Nanobody substitutions against a Roseococcus lysozyme inhibitor domain protein

The target was a C-type lysozyme inhibitor domain-containing protein from an unclassified Roseococcus, possibly just one domain of it: MMKHVFAAMLVFGTASAAQAQQSCLGPDRLAVQYAQTRPGSGGTWNYVARIANSSMQPIRFDVRFQMVNAQPNRDIYSTQTLNSRTFREYILANGTAIVDGTRITGNTRLICR

The starting nanobody, numbered sequentially rather than by an antibody scheme, was: QVQLQESGGGLVQAGGSLRLSCAASGSISSVLFTTWYRQAPGKQREWVATMFSTGITIYASSVEGRFTLSRDNAKNTVYLQMNSLKPEDTAVYYCNLETMYAEYWGQGTQVTVSS

Co-folded model of the target and the binder:
Amino acid sequence: MMKHVFAAMLVFGTASAAQAQQSCLGPDRLAVQYAQTRPGSGGTWNYVARIANSSMQPIRFDVRFQMVNAQPNRDIYSTQTLNSRTFREYILANGTAIVDGTRITGNTRLICR
Amino acid sequence: QVQLQESGGGLVQAGGSLRLSCAASGSISSVLFTTWYRQAPGKQREWVATMFSTGITIYASSVEGRFTLSRDNAKNTVYLQMNSLKPEDTAVYYCNLETMYAEYWGQGTQVTVSS
Repeated sequence: MMKHVFAAMLVFGTASAAQAQQSCLGPDRLAVQYAQTRPGSGGTWNYVARIANSSMQPIRFDVRFQMVNAQPNRDIYSTQTLNSRTFREYILANGTAIVDGTRITGNTRLICR
Repeated sequence: QVQLQESGGGLVQAGGSLRLSCAASGSISSVLFTTWYRQAPGKQREWVATMFSTGITIYASSVEGRFTLSRDNAKNTVYLQMNSLKPEDTAVYYCNLETMYAEYWGQGTQVTVSS
């Protein structure tokens, strides 16, 4: 049952470690829909993710992000709730370089609560 | 598997200090970050502070300037130094460790700050 999930996680993960599969995660539940770098203040860059709950239930979760040369945004460290069929954009961190969306997504951890 | 043991909680008067410890044992390779949470009776669990594997620390605004994270890698232990304690800091404090593969929780340690 889990072989494709593990294989997909390891294959998608490039060199990064695979996160253990959690019951609230998935394209039909909680997922990062896309991520991108946007201009920040003072010539810096904001790393932004759109996180969506595509399920029929509210989902409680934590979001965490770590990348070298980036300051994590502490304002989103409290437990989040997304209601059924909603989304929110999150500023995950502020950094000194433009980083592509796949690298932002790869460093984003969603933790079911 | 990883096991976490919190210690250092207790009763202290307002203005006092405590140091909490979170000692990890077992298969502790691949740690990404360690987090302290707290939960007061009748309240939702609240994020307190996070230490990343790089050594970067961040704090909730309610504790910044009063609480300090540190780490002893030889003992696989993260410390939370809590200074200038206030009655509103009263809670059960939980250590949480996120690895590449799984999340682990301690059982919690009670901190009670009397006025």

All structures and binding effects here are computed predictions that only experiments could confirm.

Round 1. F33Y, I58P and Y101A together were predicted to be very harmful. In the starting design, our first baseline, Phe33 in CDR1 lay against the target's Arg64, Arg109 and Ile111. Ile58 in CDR2 rested on target Tyr77, while Tyr101 in CDR3 only grazed the target. The variant could not be placed with confidence. Proline may have distorted the CDR2 backbone, but no single substitution could be blamed.

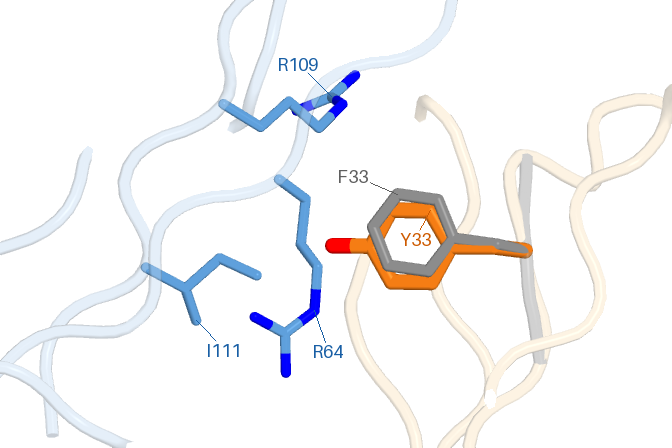
F33Y overlaid on the earlier pose near target Arg64, Arg109 and Ile111, with the old side chain gray, the new one orange and target residues blue. Here and below, any dashes link polar atoms that lie close in one sampled model; the text follows the consensus of the predictions, so the two can differ.

Round 2. The CDR3 pair E98Q and M100Y was also predicted to be very harmful. Glu98 had formed a salt bridge with Arg109, on a target strand, and the backbone of Met100 had hydrogen-bonded to the same arginine. No reliable complex emerged. Glutamine keeps glutamate's shape without its charge, so losing the salt bridge was a plausible cause.

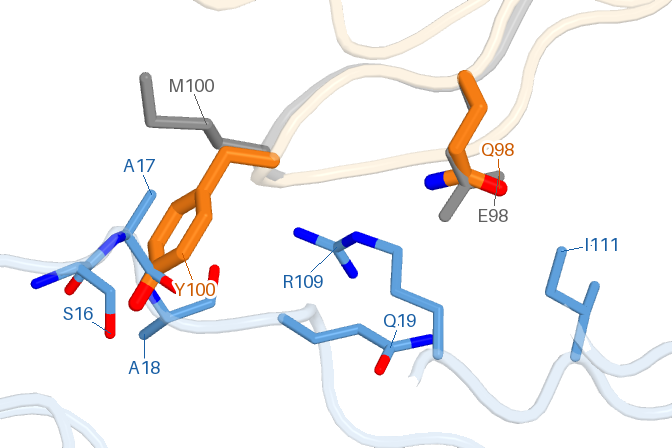
M100Y and E98Q overlaid on the earlier pose, with target residues including Arg109 and Ile111.

Round 3. M100Q with E103Q came out as very harmful in the prediction. The binder's Glu103 had paired with Arg113 at the end of the target chain. Neutralizing it, while making position 100 more polar, left the binding mode uncertain. The charge may matter especially here because the nanobody's own Arg45 sat close to Arg113, where the like charges could repel.

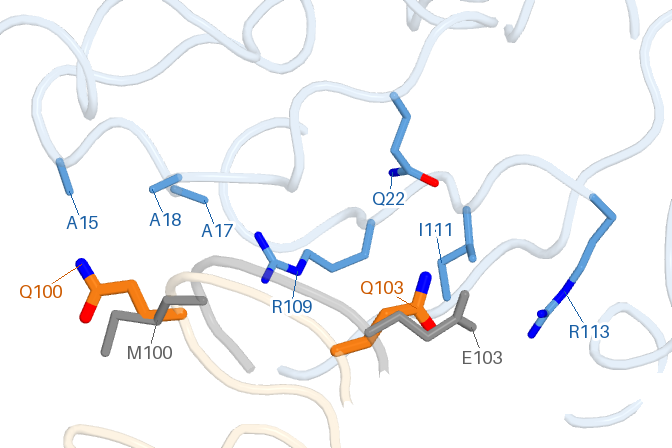
M100Q and E103Q, with target residues including Arg109, Ile111 and Arg113.

Round 4. Combining L32F and Y59E was predicted to do serious harm. Leu32 in CDR1 had leaned on target Arg109, and Tyr59 in CDR2 had made a backbone hydrogen bond to target Arg74. A backbone bond need not depend on the side chain, so these contacts did not explain why the variant lacked a dependable pose.

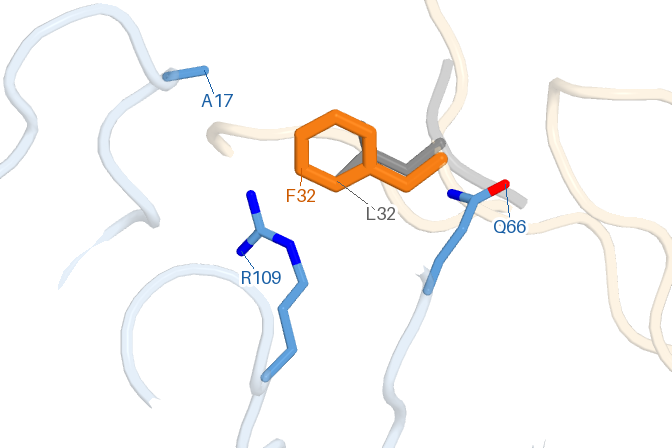
L32F overlaid on the earlier pose, with target Ala17, Gln66 and Arg109.

Round 5. L32P and F33L were predicted to be strongly harmful. The original CDR1 neighbors had both touched target Arg109, with Phe33 also covering Arg64 and Ile111. The variant found no convincing position. Proline restricts the backbone and leucine offers less flat surface than phenylalanine, and either might have unsettled the loop's fit.

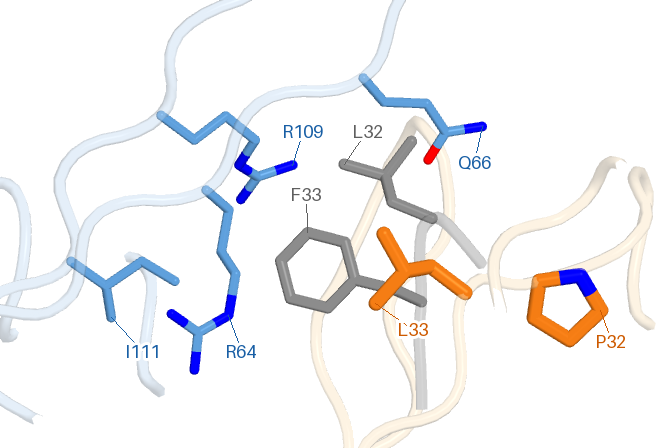
F33L and L32P, with target Arg64, Gln66, Arg109 and Ile111.

Round 6. For S53G plus E103D, the predicted effect was very harmful. Ser53 in CDR2 had only brushed target Gln66, while Glu103 held the salt bridge to target Arg113. Aspartate keeps the charge on a shorter side chain, and glycine loosens the backbone. Either could have contributed to the uncertain placement that followed.

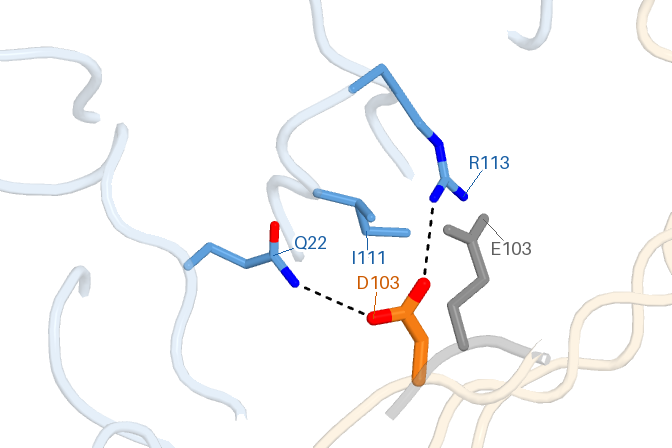
E103D, with target Gln22, Ile111 and Arg113.

Round 7. T99Y and E103A, both in CDR3, were predicted to be highly harmful. Thr99 had made only slight contact with target Arg109, whereas replacing Glu103 with alanine removed the acidic partner of target Arg113. That loss could explain the absence of a trustworthy complex, although the bulky new tyrosine was not tested separately.

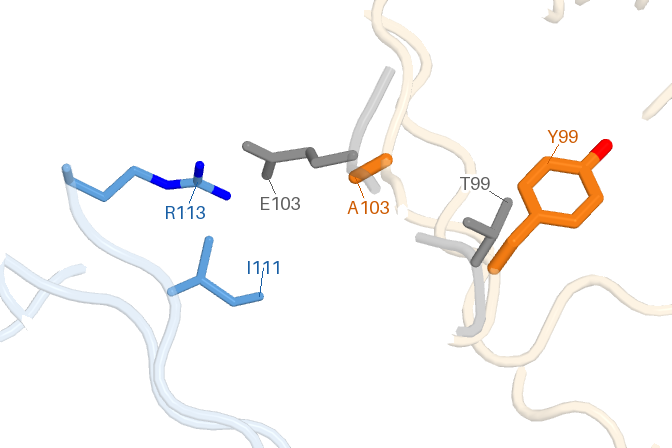
E103A and T99Y overlaid on the earlier pose, with target Ile111 and Arg113.

Round 8. The set Y59Q, T99D and E103F was likewise predicted to be very harmful. The binder's Tyr59 had bonded through its backbone to target Arg74, and Thr99 had skimmed Arg109. Phenylalanine could not reproduce Glu103's salt bridge to Arg113, and adding an acid at position 99 did not rescue the design, whose pose remained unresolved.

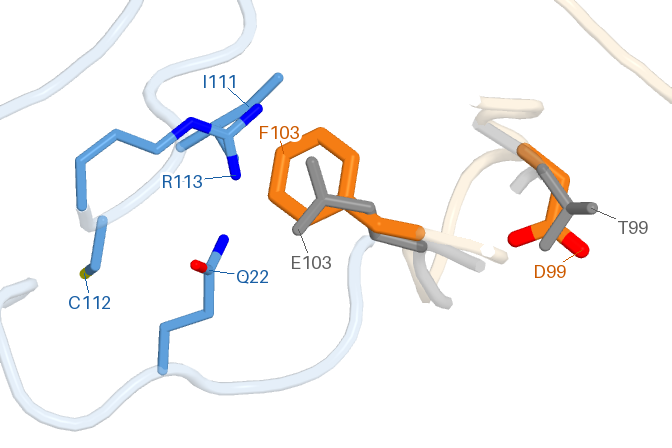
E103F and T99D overlaid on the earlier pose, with target Gln22, Ile111, Cys112 and Arg113.

Round 9. F52L with Y101M was predicted to be helpful, and this variant became the baseline. In CDR2, Phe52 had contacted the target's Gln66, Pro72 and Tyr77, and the smaller leucine kept Gln66 and Pro72. Met101, like the tyrosine before it, only grazed the target's N-terminal stretch. The nanobody settled differently: Phe33 gained contact with target Phe65 and Gln66, and Ser53 formed a backbone hydrogen bond to Gln66, though Met100 lost its bond to Arg109. A slimmer residue at 52 may have let the binder nestle against the Gln66 loop, but Met101 could share the credit.

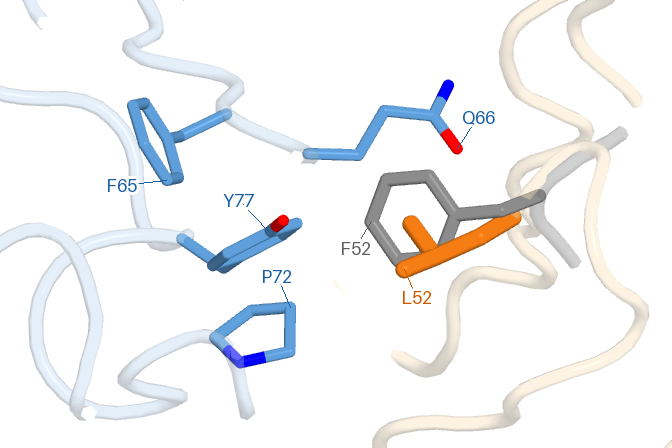
F52L, with target Phe65, Gln66, Pro72 and Tyr77.

Round 10. L32G, F33Y and I58Y were predicted to be very harmful to the new baseline. Leu32 had touched target Arg109 and bonded through its backbone to Gln66. Phe33 had lain along target Arg64, Phe65 and Gln66, and Ile58 against Pro72, Arg74 and Tyr77. Removing one side chain and enlarging the others may have spoiled both patches, and no credible pose remained.

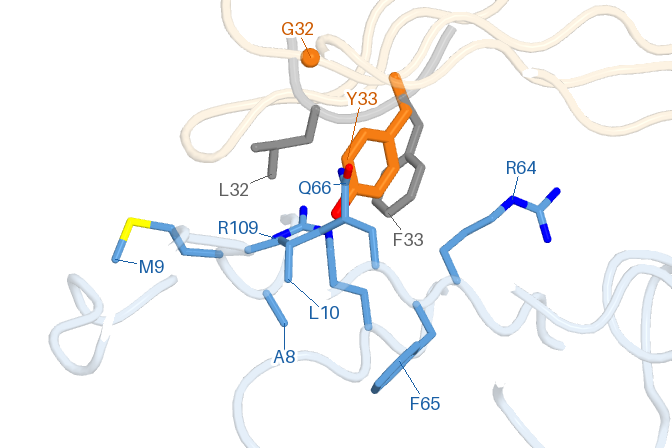
F33Y and L32G overlaid on the earlier pose, with target residues including Arg64, Phe65, Gln66 and Arg109.

Round 11. L32W paired with T54H was predicted to be harmful, though less severely. The binder moved on the target, and Trp32 kept the backbone bond to target Gln66 but lost leucine's contact with Arg109. In CDR2, His54 made no lasting contact where threonine had brushed Gln66. In this setting, the larger rings apparently found nothing useful to rest against.

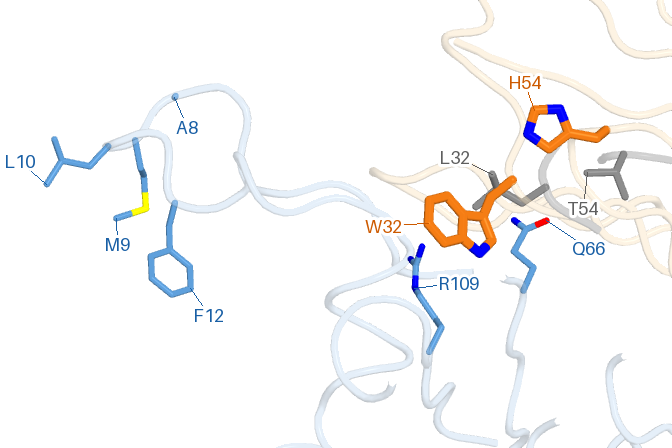
L32W and T54H, with target residues including Gln66 and Arg109.

Round 12. Together, F33Y, L52N and A102Q were predicted to be very harmful. The binder's Phe33 had covered target Arg64 through Gln66, Leu52 had sat against Gln66 and Pro72, and Ala102 had no persistent contact. Each substitution added polarity, and the complex could no longer be modelled reliably. Asparagine may have been a poor match for the nonpolar ring of Pro72.

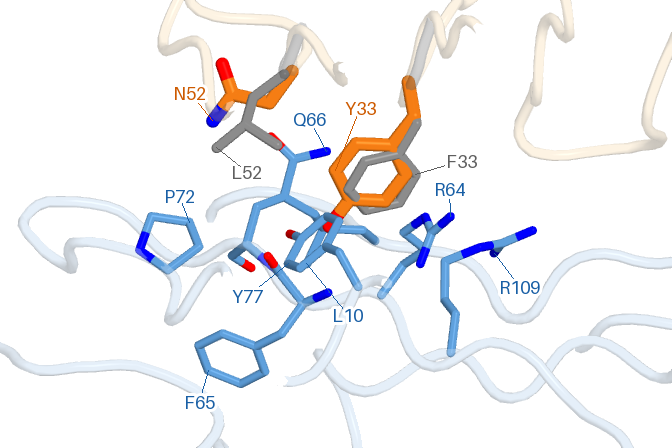
F33Y and L52N overlaid on the earlier pose, with target residues including Arg64, Phe65, Gln66 and Pro72.

Round 13. E98D and A102I were predicted to be helpful, and both were carried forward. Asp98 preserved the salt bridge to target Arg109 while giving up glutamate's packing against Arg109 and Ile111. Ile102 made light contact with Arg109. Nearby, the binder's Met100 regained its backbone bond to Arg109 and now rested against that arginine and Asn107, while Leu32 lost its Gln66 bond and Arg109 contact. The shorter acid may have let CDR3 sit more snugly, although its effect was not separated from the isoleucine's.

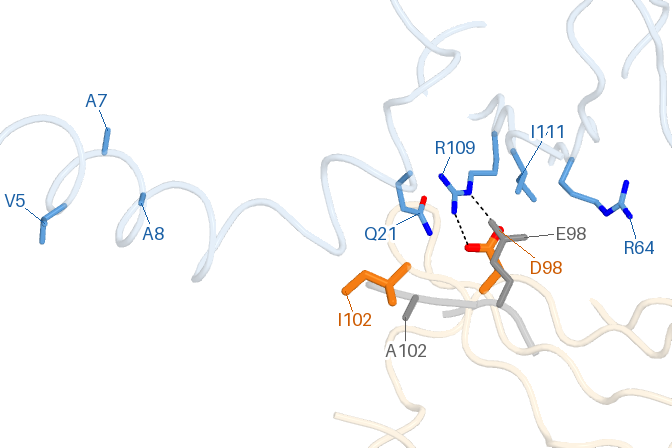
E98D and A102I, with target residues including Arg64, Arg109 and Ile111.

Round 14. The prediction for S53I with I58T was very harmful. By now the binder's Ser53 hydrogen-bonded to target Gln66 through both backbone and side chain, and Ile58 lay against Pro72 and Tyr77. Isoleucine lacks serine's hydroxyl, and threonine offers less nonpolar surface than isoleucine. Both CDR2 contacts probably suffered, and the variant had no well-defined placement.

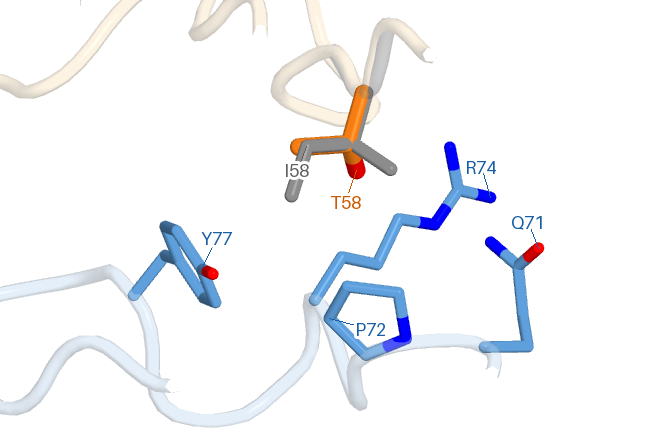
I58T overlaid on the earlier pose, with target Gln71, Pro72, Arg74 and Tyr77.

Round 15. L32M, S53P and E103M were predicted to cause major harm. Leu32 had only a marginal contact with target Gln66, so the other positions seemed likelier causes. Proline has neither the backbone NH nor the hydroxyl of Ser53. Methionine might mimic Glu103's contact with target Ile111, but not its salt bridge to Arg113. No dependable complex was obtained.

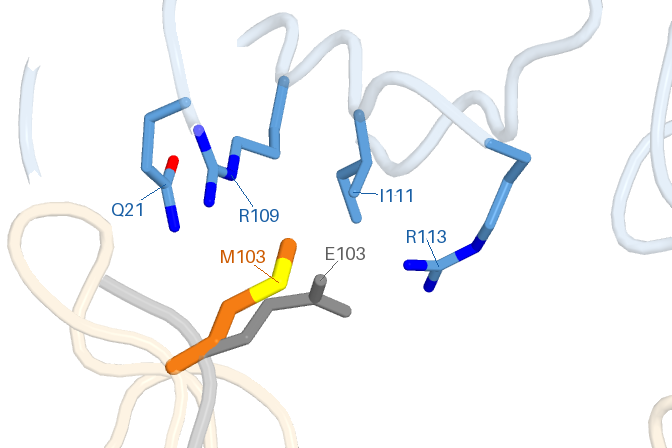
E103M overlaid on the earlier pose, with target Gln21, Arg109, Ile111 and Arg113.

Round 16. L32W, F33Q and M100F were predicted to be helpful and formed the next baseline. Where Leu32 had just grazed target Gln66, Trp32 spread across Arg64, Phe65, Gln66 and Arg109, the surface Phe33 had covered. Gln33 instead hydrogen-bonded to the backbone of target Phe65. Phe100 kept the backbone bond and packing with target Arg109, and traded Asn107 for Thr108. Aromatic rings generally sit well against arginine. Since L32W had been part of a harmful pair in round 11, tryptophan may have needed the room freed at position 33, though the baseline and other substitutions also differed.

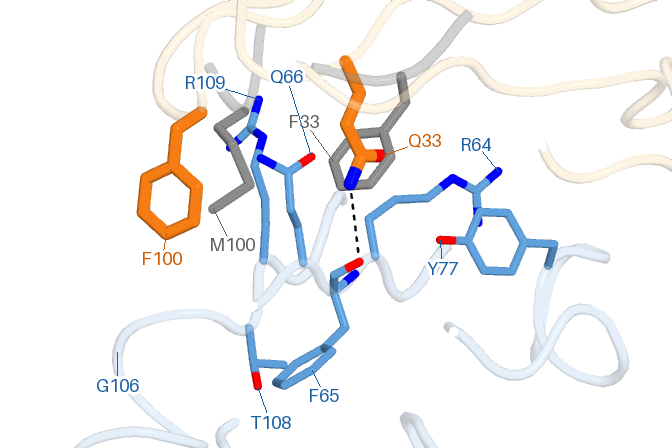
M100F and F33Q, with target residues including Arg64, Phe65, Gln66, Thr108 and Arg109.

Round 17. I56L plus E103D was predicted to be harmful. Leu56 in CDR2 stayed at the fringe, brushing target Pro72 as well as the Ala70 and Gln71 that isoleucine had touched. Asp103 kept the salt bridge to target Arg113 but lost glutamate's hydrogen bond to Gln21 and its contact with Ile111. A hydrogen bond gained between framework Tyr37 and target Asp62 did not compensate. This suggested that length mattered at 103 as well as charge.

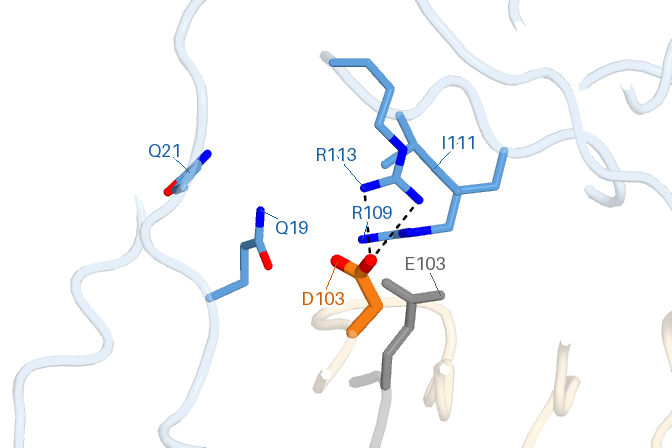
E103D, with target Gln19, Gln21, Arg109, Ile111 and Arg113.

Round 18. Y59Q, I102D and E103D were predicted to be very harmful. The nanobody changed position, although Gln59 retained the backbone bond to target Arg74. Asp103 again kept Arg113 and lost Gln21 and Ile111. Asp102, like isoleucine, only skimmed target Arg109, so its extra charge bought no salt bridge. The contacts did not fully explain why the harm exceeded that of round 17.

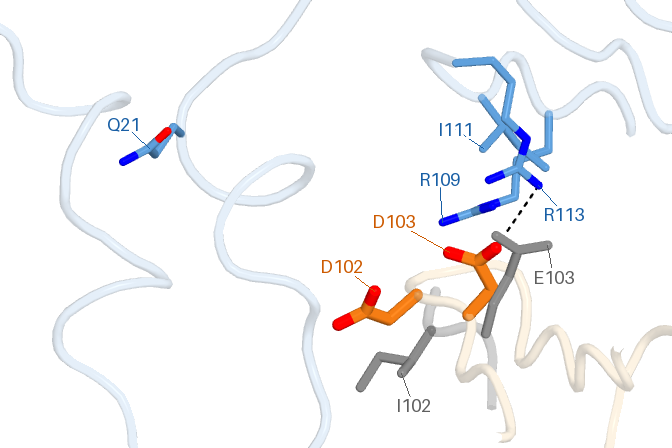
E103D and I102D, with target Gln21, Arg109, Ile111 and Arg113.

Round 19. L52V with I58N was predicted to be strongly harmful. The binder's Leu52 and Ile58 had both rested on target Pro72, with Leu52 also reaching Gln66 and Ile58 reaching Tyr77. Valine is shorter and asparagine is polar, so the pair probably weakened this nonpolar patch. The variant's position on the target could not be established.

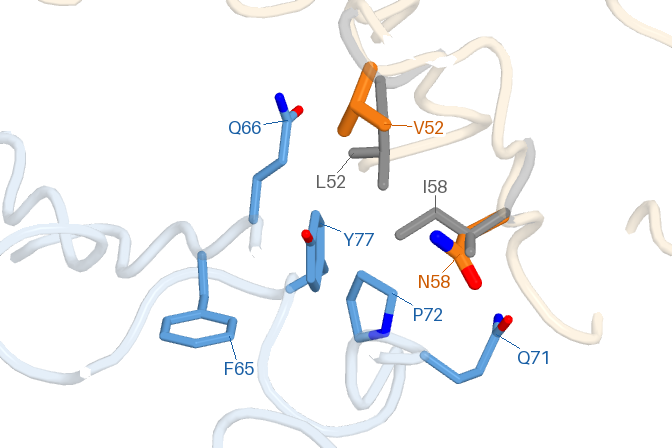
L52V and I58N overlaid on the earlier pose, with target Phe65, Gln66, Gln71, Pro72 and Tyr77.

The best design overall came from round 16 and carried L32W, F33Q, F52L, E98D, M100F, Y101M and A102I. It was predicted to be a large improvement on the start, with a confidently modelled interface.

Its sequence was: QVQLQESGGGLVQAGGSLRLSCAASGSISSVWQTTWYRQAPGKQREWVATMLSTGITIYASSVEGRFTLSRDNAKNTVYLQMNSLKPEDTAVYYCNLDTFMIEYWGQGTQVTVSS

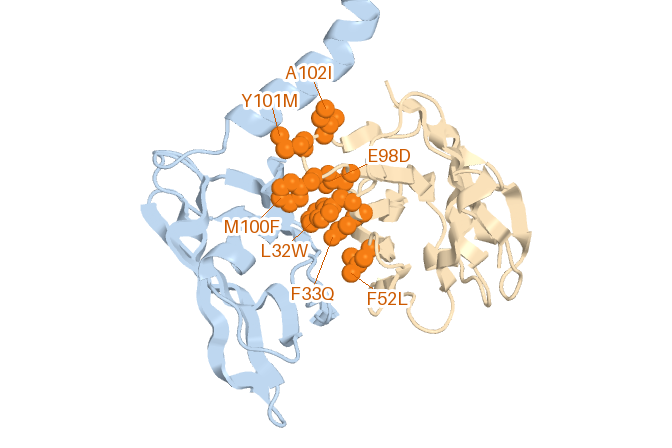
The whole final complex, with the target pale blue, the binder pale orange and side chains that differ from the start as orange spheres.

What does this target want from a binder? The predictions favor meeting its arginines with well-placed acids and aromatic rings. Target Arg109 was the hub, taking a salt bridge from Asp98, packing from Trp32 and Phe100, and backbone hydrogen bonds from Phe100 and Met101. Target Arg113 paired with Glu103, which was long enough to reach Gln21 and Ile111 too. Along target Arg64 to Gln66, the favored arrangement was a broad ring at binder position 32, with hydrogen-bonding Gln33 and Ser53 alongside.

Around target Pro72 and Tyr77, the predictions favor medium-sized nonpolar side chains, Leu52 and Ile58, supported by Trp47 and Thr50. The binder's Tyr59 backbone and framework Glu64 held target Arg74, and its Tyr37 hydrogen-bonded to target Arg64. Of these, positions 37, 47, 50 and 64 were never varied.

The predictions argue against neutralizing position 98, shortening or neutralizing Glu103, replacing Ser53 or Ile58, going smaller or more polar than leucine at 52, and putting tyrosine at 33 or proline into these contact loops. Every round changed several residues at once, so these preferences rest on combinations, and none was isolated to a single substitution.